Target, a DUF1573 domain-containing protein from Bacteroides: MKKISFFALFMLLSLGIEAQVKVVSPHPDIKVKFLRCIESGGNAVIEFTVNNLSNQDKEFNLSSCCGYSTSYDDEGNLYEDANIQISDRIGPAISIVFPSNIPVKCKLHIEKISQYATEFSKATLGLLLRGEYKSIEFFNIPIVRD

Starting antibody Fv: VH: EVQLQQSGPELVKPGASVKMSCKASGYTFTSYTMHWVKQKPGQGLEWIGYIVAYFDYTKYNEKFKGKATLTSDKSSSTAYMELSSLTSEDSAVYYCARDSPFDYWGQGTLVTVSA VL: DIVMTQSPATLSVTPGDRVSLSCRASQSIGSFLHWYRQKSHESPRLLIKYASESVSGIPSRFSGSGSGSDFTLSINSVEPEDVGVYYCQNALTSPLTFGSGTKLEIK

This is the structural model for those sequences.
């Protein structure tokens, strides 16, 4: 039979809590869900969904340019070069209609990440809401490398 | 129907500047990125940069920094490119293209730099 | 900058031939590669997006394959209208560089 010390169990629980991805949505009517972050060709690709929870279809603009995408890895490196992808469109800012209560898959491509980075401590992008950009923020994102 | 209509051909002298236009129709101009591409006669394609009209934000291929200036006018749905300090190396057809992948292209503007 | 290398530079074929055009990236770009065709005196036209995805209005004889650094555009049965220059493009990272092109000619 295995003996598990109180300190070992406490340390395991503490580590598990600290490993969770946190997502900050820009508004109560918008739900953002993190899916995964995969390295591809030296870029990190953060996959997530944006769900318009209102009862009407709405056009939103997602932006990674212009100061809205400032991300940090676990080595303290700063990244400000990123693109948004929705379906087959990719660029620094994309507007589409988000149907009522249908999640839309989105991707944030963060360019030229360190080969030694294992996670983003923080990754961000902007979403235009009522004439101003609000932050979508991800914390503690593990980077999966193939 | 999406259309990108470019300004007509330009014959210019070395050292001068030229400004060409790309008028967009059939879509919301500020919702897409406009790219510019150079093609010297009988040669391949070279990406110059893009403009995001919503923000007036530009990104350039380093090779074209100081040569090309990208601007836009939201009210007329028109993107512009200015080429400065022209030399014979600037003689080319210049295309505007929408977004990435480049699903719609203008017809091109021929620039000829002649002493 | 990512260098895109296309081969062959020129390809002379007979109508009905199956042909393959090669594109190699100097570093991995995943599937972020687009193919264009430019006919004489025309603007480029998108043929294949994201290495292998079809484009509306493009004949089904055009297909793309590959990922990472090595990509292929295939034309199942070449038609006379397919004459032109074919370009691949890095779509992953700025600058969005093009290959030097493959000129397709009919014998």
């Amino acid at each position: 039979m295995k003996k598990i010390s109180f300190f070992a169990l406490f340390m395991l629980l503490s580590l598990g809590i600290e490993a969770q991805v946190k997502v900050v949505s820009p508004h109560p009517d918008i739900k953002v869900k993190f899916l995964r972050c995969i390295e591809s060709g030296g870029n990190a690709v953060i996959e997530f969904t944006v769900n318009n929870l209102s009862n009407q279809d709405k056009e939103f603009n997602l932006s990674s340019c212009c100061g809205y995408s400032t991300s940090y890895d676990d080595e303290g490196n700063l990244y400000e070069d990123a693109n948004i992808q929705i379906s087959d469109r990719i660029g620094p800012a994309i507007s589409i209609v988000f149907p009522s209560n249908i999640p839309v898959k989105c991707k944030l491509h963060i360019e030229k990440i360190s080969q030694y980075a294992t996670e983003f401590s923080k990754a961000t992008l902007g979403l235009l809401l009522r004439g101003e950009y609000k932050s979508i923020e991800f914390f503690n994102i593990p980077i999966v490398r193939d | 129907e999406v259309q990108l209509q470019q300004s007509g051909p330009e014959l210019v002298k070395p050292g001068a500047s030229v400004k060409m236009s790309c008028k967009a129709s059939g879509y919301t101009f500020t919702s897409y990125t406009m790219h510019w591409v150079k093609q010297k006669p009988g040669q391949g394609l070279e990406w110059i940069g893009y403009i995001v009209a919503y923000f007036d934000y530009t990104k350039y291929n380093e090779k074209f920094k100081g040569k090309a200036t990208l601007t836009s006018d939201k009210s007329s749905s028109t993107a512009y490119m200015e080429l400065s300090s022209l030399t014979s190396e600037d003689s080319a057809v210049y295309y505007c293209a929408r977004d990435s992948p480049f699903d719609y292209w203008g017809q091109g503007t021929l620039v000829t730099v002649s002493a | 900058d990512i260098v895109m290398t296309q081969s062959p530079a020129t390809l002379s074929v007979t109508p009905g031939d199956r042909v393959s055009l090669s594109c190699r990236a100097s570093q991995s770009i995943g599937s972020f590669l687009h193919w264009y065709r430019q006919k004489s005196h025309e603007s480029p036209r998108l043929l294949i997006k994201y290495a292998s995805e079809s484009v509306s209005g493009i004949p089904s004889r055009f297909s793309g394959s590959g990922s990472g650094s090595d990509f292929t555009l295939s034309i199942n049965s070449v038609e006379p209208e397919d004459v032109g220059v074919y370009y691949c493009q890095n779509a992953l990272t700025s600058p969005l560089t093009f290959g030097s092109g493959t000129k397709l000619e009919i014998k």

Antibody residues are labeled heavy or light and numbered sequentially along each chain; unlabeled residues are the target's. The heavy chain meets Arg89, Pro92 and a patch around Cys65 and Cys66, while the light chain covers Asp88, His109, Gly41 and Asn43. All structures and binding effects here are computed rather than measured.

When introduced into this binder, heavy p.Asp99Leu / light p.Ser28Asp / light p.Tyr50Trp is predicted to impair binding. No reliable pose emerges. Leucine cannot keep heavy Asp99's salt bridge to Arg89, a plausible cost, though light Tyr50's hydrogen bond to the Asp88 backbone is also at stake.

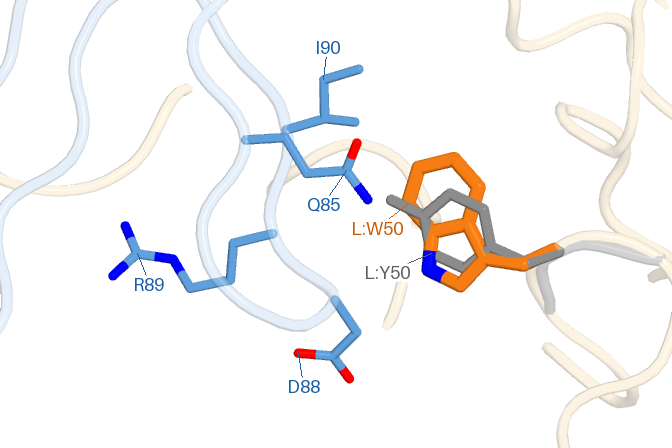
Light p.Tyr50Trp on the parent's pose near Asp88 and Arg89, with the old side chain gray, the new orange and target residues blue. Throughout, dashed lines are the polar contacts of just the one model drawn; some don't hold up in repeat predictions, and the text doesn't count them.

Note on heavy p.Tyr54Arg / light p.Phe32Trp: predicted binding goes down. The original rings rest against Leu128 and His109, respectively. Their replacements cannot be placed reliably, so either added charge or added bulk could be responsible.

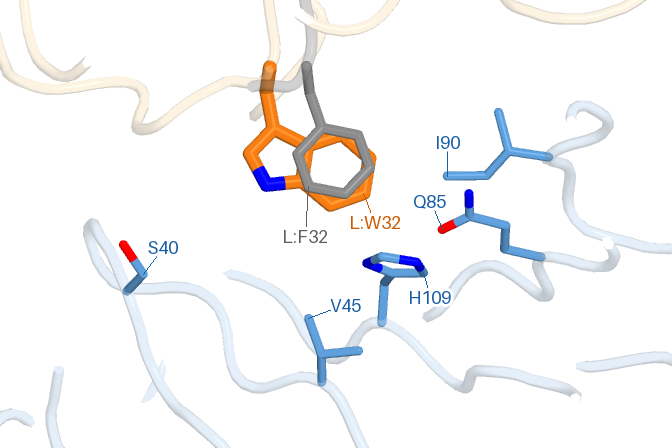
Light p.Phe32Trp beside Val45, Gln85 and His109.

Honestly, the heavy p.Tyr32Trp / heavy p.Pro101Leu mutant looks like a step backward in the model. Heavy Tyr32 lies against Arg89, and heavy Pro101 grazes Asp88. Larger residues may crowd this stretch, but their positions are uncertain.

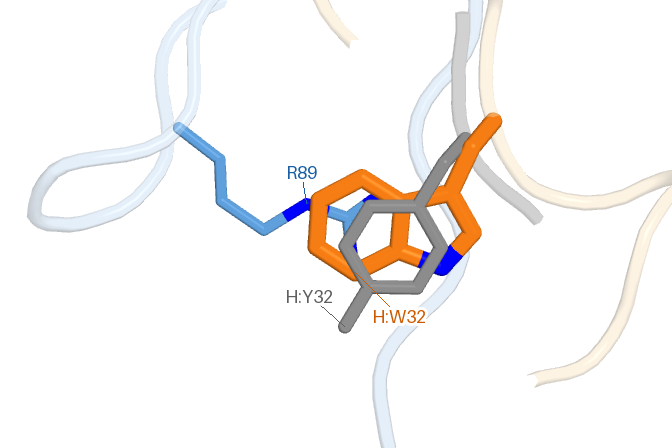
Heavy p.Tyr32Trp beside Arg89.

The thing to know about heavy p.Tyr57Trp / light p.Leu92Arg is that it weakens the predicted interaction. Heavy Tyr57 covers Cys65 and Cys66, while light Leu92 meets Gly41 and Asn43. Both side chains grow, but without a dependable pose the cause stays open.

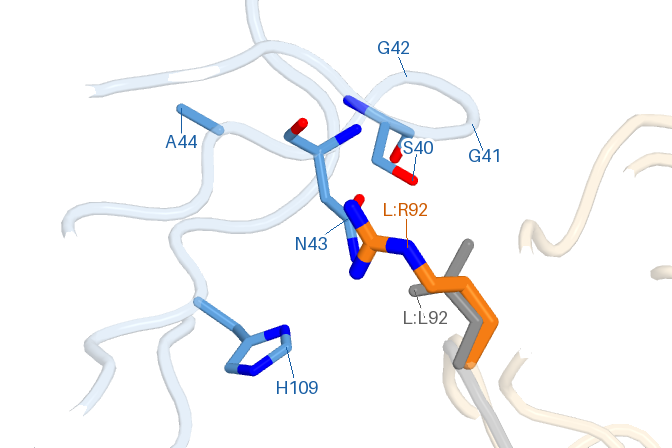
Light p.Leu92Arg on the parent's pose, near Gly41 and Asn43.

What is modeled in this case is heavy p.Asp99Asn / light p.Gly30Ser, and it appears to impair binding. Light Gly30 only brushes Ser40, so losing the heavy-chain charge opposite Arg89 seems the likelier cause, although the new contacts are unresolved.

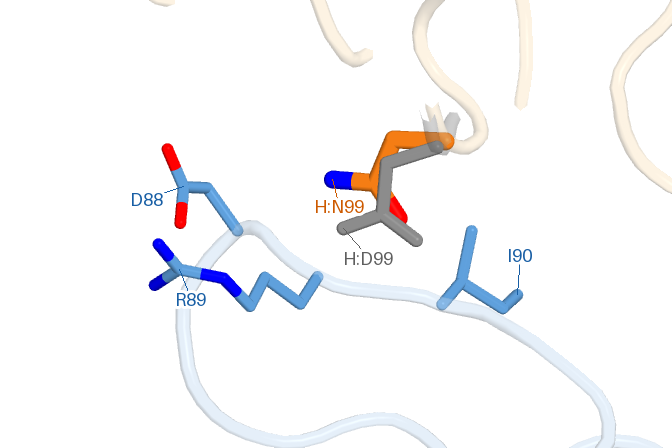
Heavy p.Asp99Asn beside Asp88, Arg89 and Ile90.

Introducing heavy p.Thr33Ala / heavy p.Ser100Tyr impairs modeled binding. Heavy Thr33 skims Pro92 and Ala93, and heavy Ser100 shares a backbone hydrogen bond with Ile90. Tyrosine may not fit where the backbones approach so closely, though no trustworthy pose confirms this.

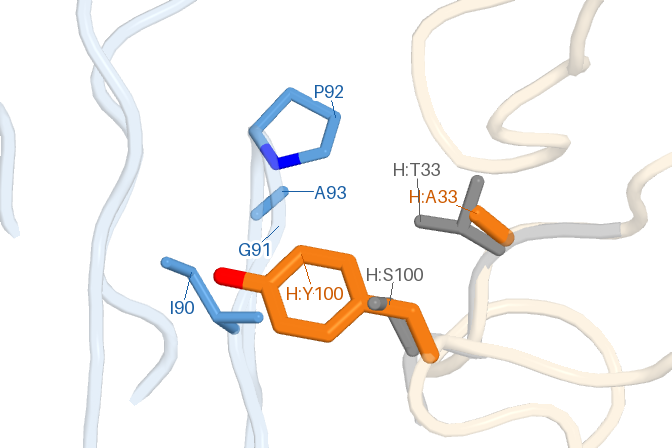
Heavy p.Thr33Ala / heavy p.Ser100Tyr on the parent's pose, near Ile90 and Pro92.

Note on heavy p.Phe55Gln / heavy p.Asp99Glu / light p.Leu92Asn: predicted binding goes up, and this variant replaces the start as the parent sequence. Heavy Gln55 trades some of the ring's packing for hydrogen bonds to Asn61, Ser63 and Tyr133. The longer heavy Glu99 keeps the salt bridge and also lies against Arg89. Light Asn92 replaces packing with hydrogen bonds to Asn43 and the Gly41 backbone. No single mutation can take the credit.

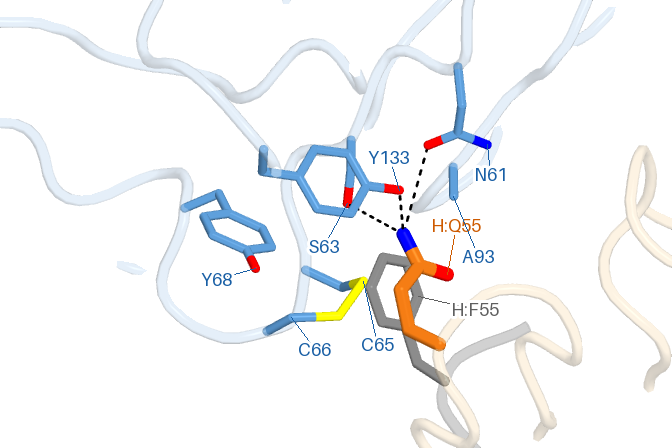
Heavy p.Phe55Gln among Asn61, Ser63, Cys65, Cys66 and Tyr133.

Honestly, the heavy p.Tyr54Trp mutant looks like a large step backward in the model. The tyrosine sits against Asn61 and Leu128, whereas tryptophan yields no credible pose. This lone change suggests that the double ring is too bulky here.

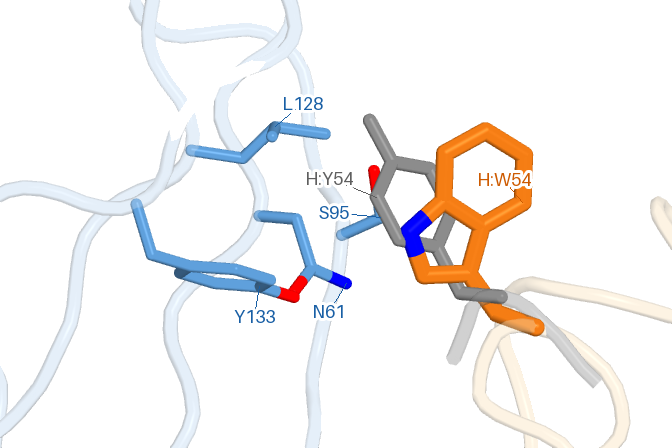
Heavy p.Tyr54Trp beside Asn61, Leu128 and Tyr133.

The thing to know about heavy p.Tyr54Met / light p.Phe32Tyr is that it strengthens the predicted interaction. Heavy Met54 keeps contact with Asn61 but leaves Leu128, and light Tyr32 rests on His109 as phenylalanine does. These contacts do not explain the gain. Both mutations join the parent sequence.

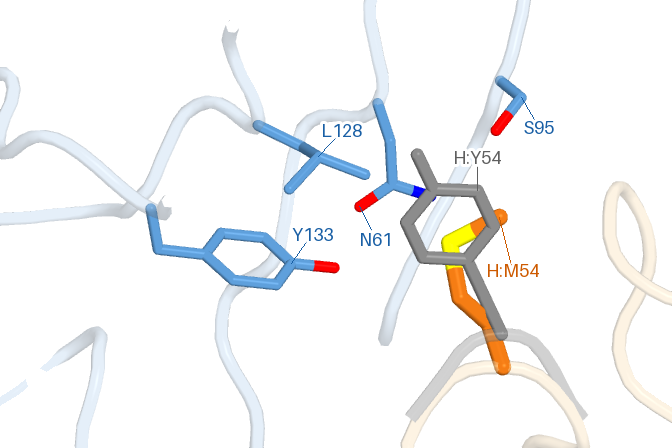
Heavy p.Tyr54Met beside Asn61 and Leu128.

What is modeled in this case is heavy p.Met54Tyr / light p.Thr93Gln, and it appears to leave binding about the same. The restored tyrosine touches Leu128 and Tyr133 instead of Asn61, and light Gln93 reaches Glu111 as well as Lys112. The extra contact brings no clear benefit, and the parent sequence stands.

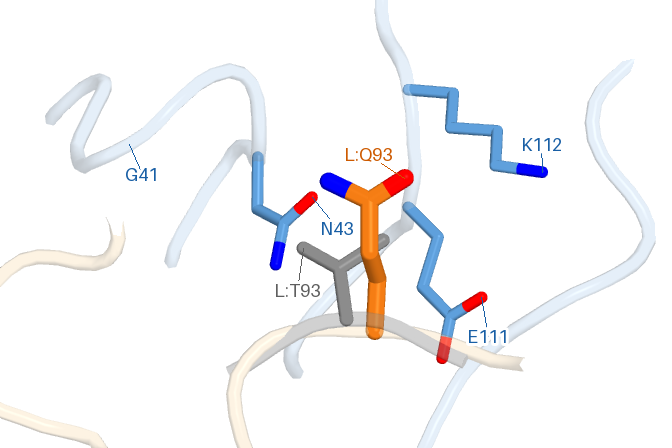
Light p.Thr93Gln beside Glu111 and Lys112.

When introduced into this binder, heavy p.Val52Leu / light p.Ser94Thr is predicted to improve binding. Heavy Leu52 stays on Pro92. Light Thr94 keeps its backbone hydrogen bond to Glu111 and adds packing and a side-chain hydrogen bond there, perhaps because branching orients its hydroxyl. Elsewhere, light Tyr32 gains a hydrogen bond to Gln85, while heavy Ser100 loses its bond to Ile90 and heavy Met54 leaves Asn61. Either mutation may drive the gain, and both carry forward.

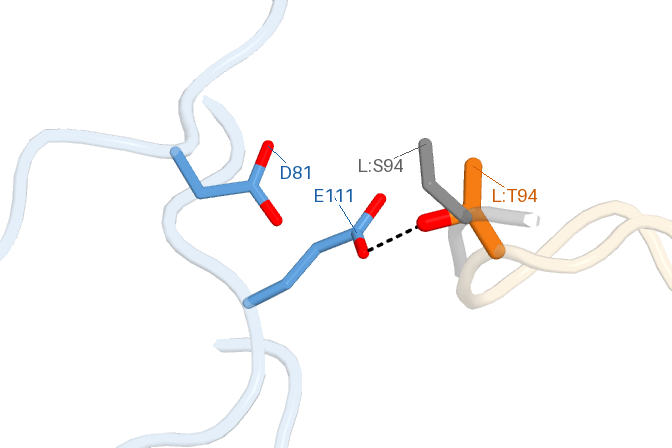
Light p.Ser94Thr beside Asp81 and Glu111.

Note on heavy p.Tyr50Asn / light p.Tyr50Asp: predicted binding drops sharply. The heavy and light rings that cover Pro92 and Asp88, respectively, are gone, and the pose is unresolved. An aspartate next to Asp88 may also be repelled.

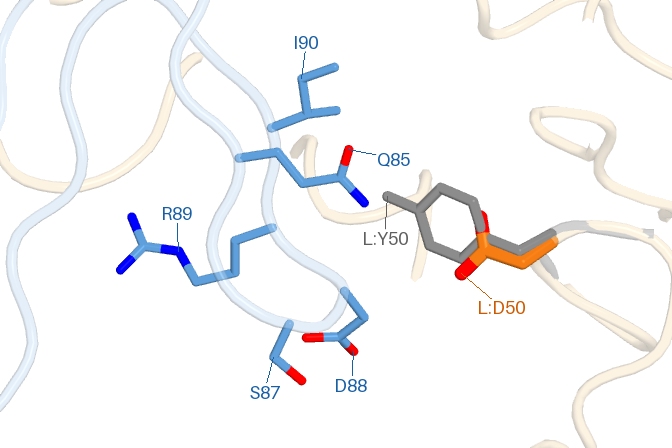
Light p.Tyr50Asp on the parent's pose, near Asp88 and Arg89.

Honestly, the heavy p.Gln55Met / light p.Asn92Asp mutant looks like a major setback in the model. Methionine cannot reproduce glutamine's hydrogen bond to Tyr133. Aspartate adds charge beside Asn43 and lacks the amide that donates to the Ser40 backbone. With no reliable pose, either could matter.

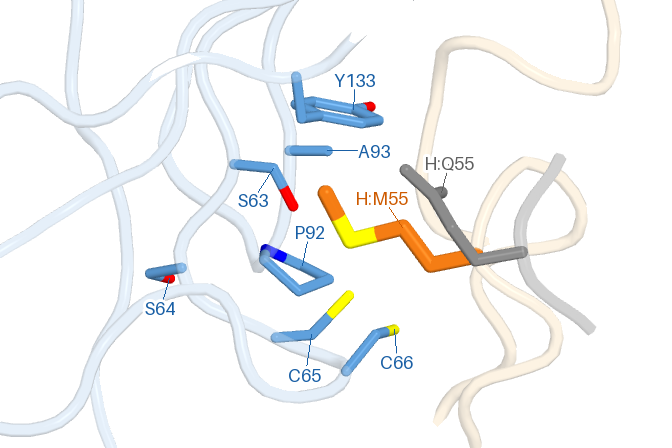
Heavy p.Gln55Met on the parent's pose, near Cys65, Cys66 and Tyr133.

The thing to know about heavy p.Ser31Tyr / light p.Tyr32Trp is that it greatly weakens the predicted interaction. Heavy Ser31's backbone hydrogen-bonds to Arg89, while light Tyr32 bonds to Gln85 and lies against Val45 and His109. Crowding is plausible at both sites, but the new arrangement is uncertain.

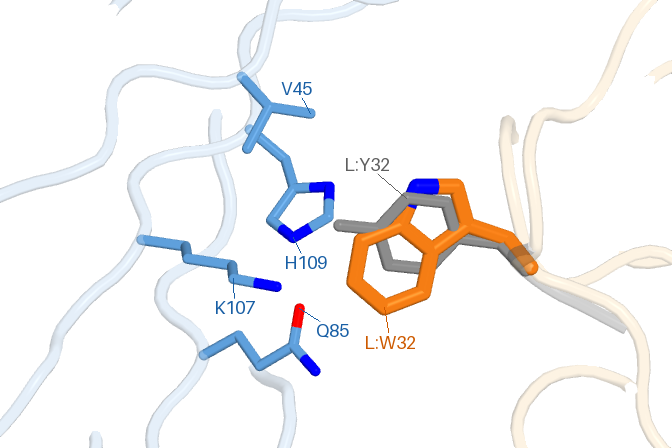
Light p.Tyr32Trp among Val45, Gln85 and His109.

What is modeled in this case is heavy p.Tyr32His / heavy p.Tyr50Arg / light p.Tyr50Ala, and it appears to impair binding severely. The tyrosines cover Arg89, Pro92 and Asp88, respectively. Losing them together probably strips packing from this stretch, and no convincing pose remains.

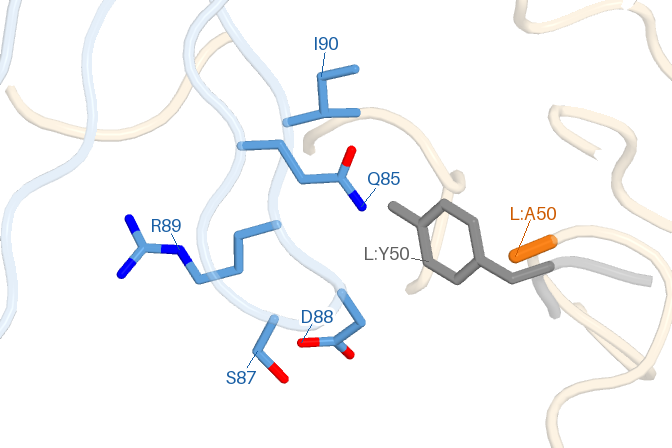
Light p.Tyr50Ala beside Ser87, Asp88 and Arg89.

Introducing heavy p.Tyr50Leu / light p.Asn92Phe has little effect on predicted binding. Heavy Leu50 only grazes Pro92. Light Phe92 gives up side-chain hydrogen bonds but keeps its backbone bond to Asn43 and lies against Asn43 and Val45. Gains and losses may cancel, and the parent sequence is retained.

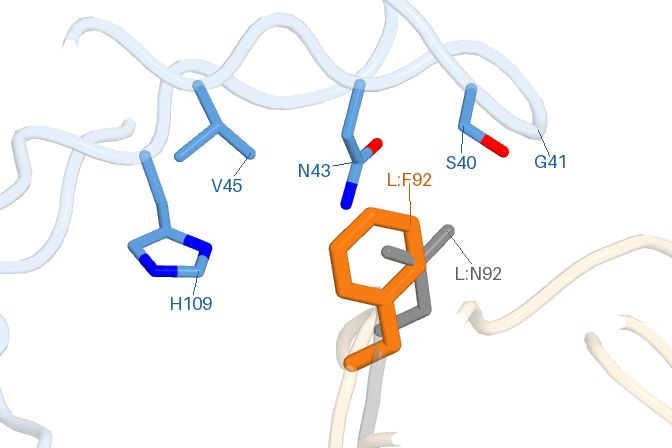
Light p.Asn92Phe beside Ser40, Asn43 and Val45.

Note on heavy p.Gln55Phe: predicted binding goes up, and the reversion is kept. The ring stays on Cys65 and Cys66 and replaces the Tyr133 hydrogen bond with packing against Tyr68 and Tyr133. This patch seems to prefer an aromatic face, so the earlier gain with glutamine may have come from its companion mutations.

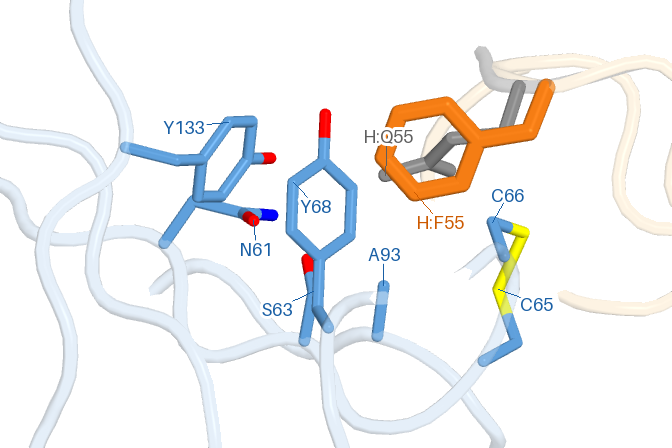
Heavy p.Gln55Phe among Cys65, Cys66, Tyr68 and Tyr133.

This variant is the best overall and is predicted to bind far better than the start. It carries heavy p.Val52Leu / p.Tyr54Met / p.Asp99Glu and light p.Phe32Tyr / p.Leu92Asn / p.Ser94Thr.

Final sequence: VH: EVQLQQSGPELVKPGASVKMSCKASGYTFTSYTMHWVKQKPGQGLEWIGYILAMFDYTKYNEKFKGKATLTSDKSSSTAYMELSSLTSEDSAVYYCARESPFDYWGQGTLVTVSA VL: DIVMTQSPATLSVTPGDRVSLSCRASQSIGSYLHWYRQKSHESPRLLIKYASESVSGIPSRFSGSGSGSDFTLSINSVEPEDVGVYYCQNANTTPLTFGSGTKLEIK

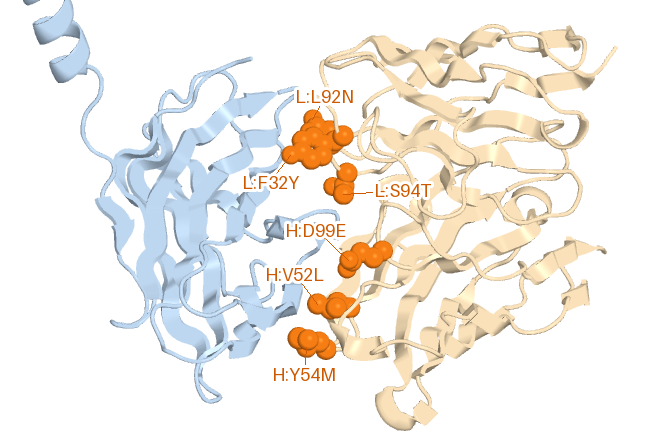
The final complex, with the target pale blue, the binder pale orange and side chains that differ from the start as orange spheres.

The predictions favor complementary charges flanked by tyrosines: heavy Glu99 and Tyr32 at Arg89, and light Lys49 and Tyr50 at Asp88. They favor aromatic heavy Phe55 and Tyr57 over the cysteine patch, with phenylalanine supported by an isolated change, and hydrophobic heavy Tyr50 and Leu52 around Pro92. On the light chain, neutral hydrogen bonders fit well: light Tyr32 for Gln85, light Asn92 for Ser40 and Asn43, and light Thr94 for Glu111. Phenylalanine also appears tolerated at light 92.

The clearest thing to avoid is tryptophan at heavy 54. Combined mutations also argue, less directly, against tryptophan at light 32, a charge at light 92, replacing light Tyr50 or removing the acid at heavy 99.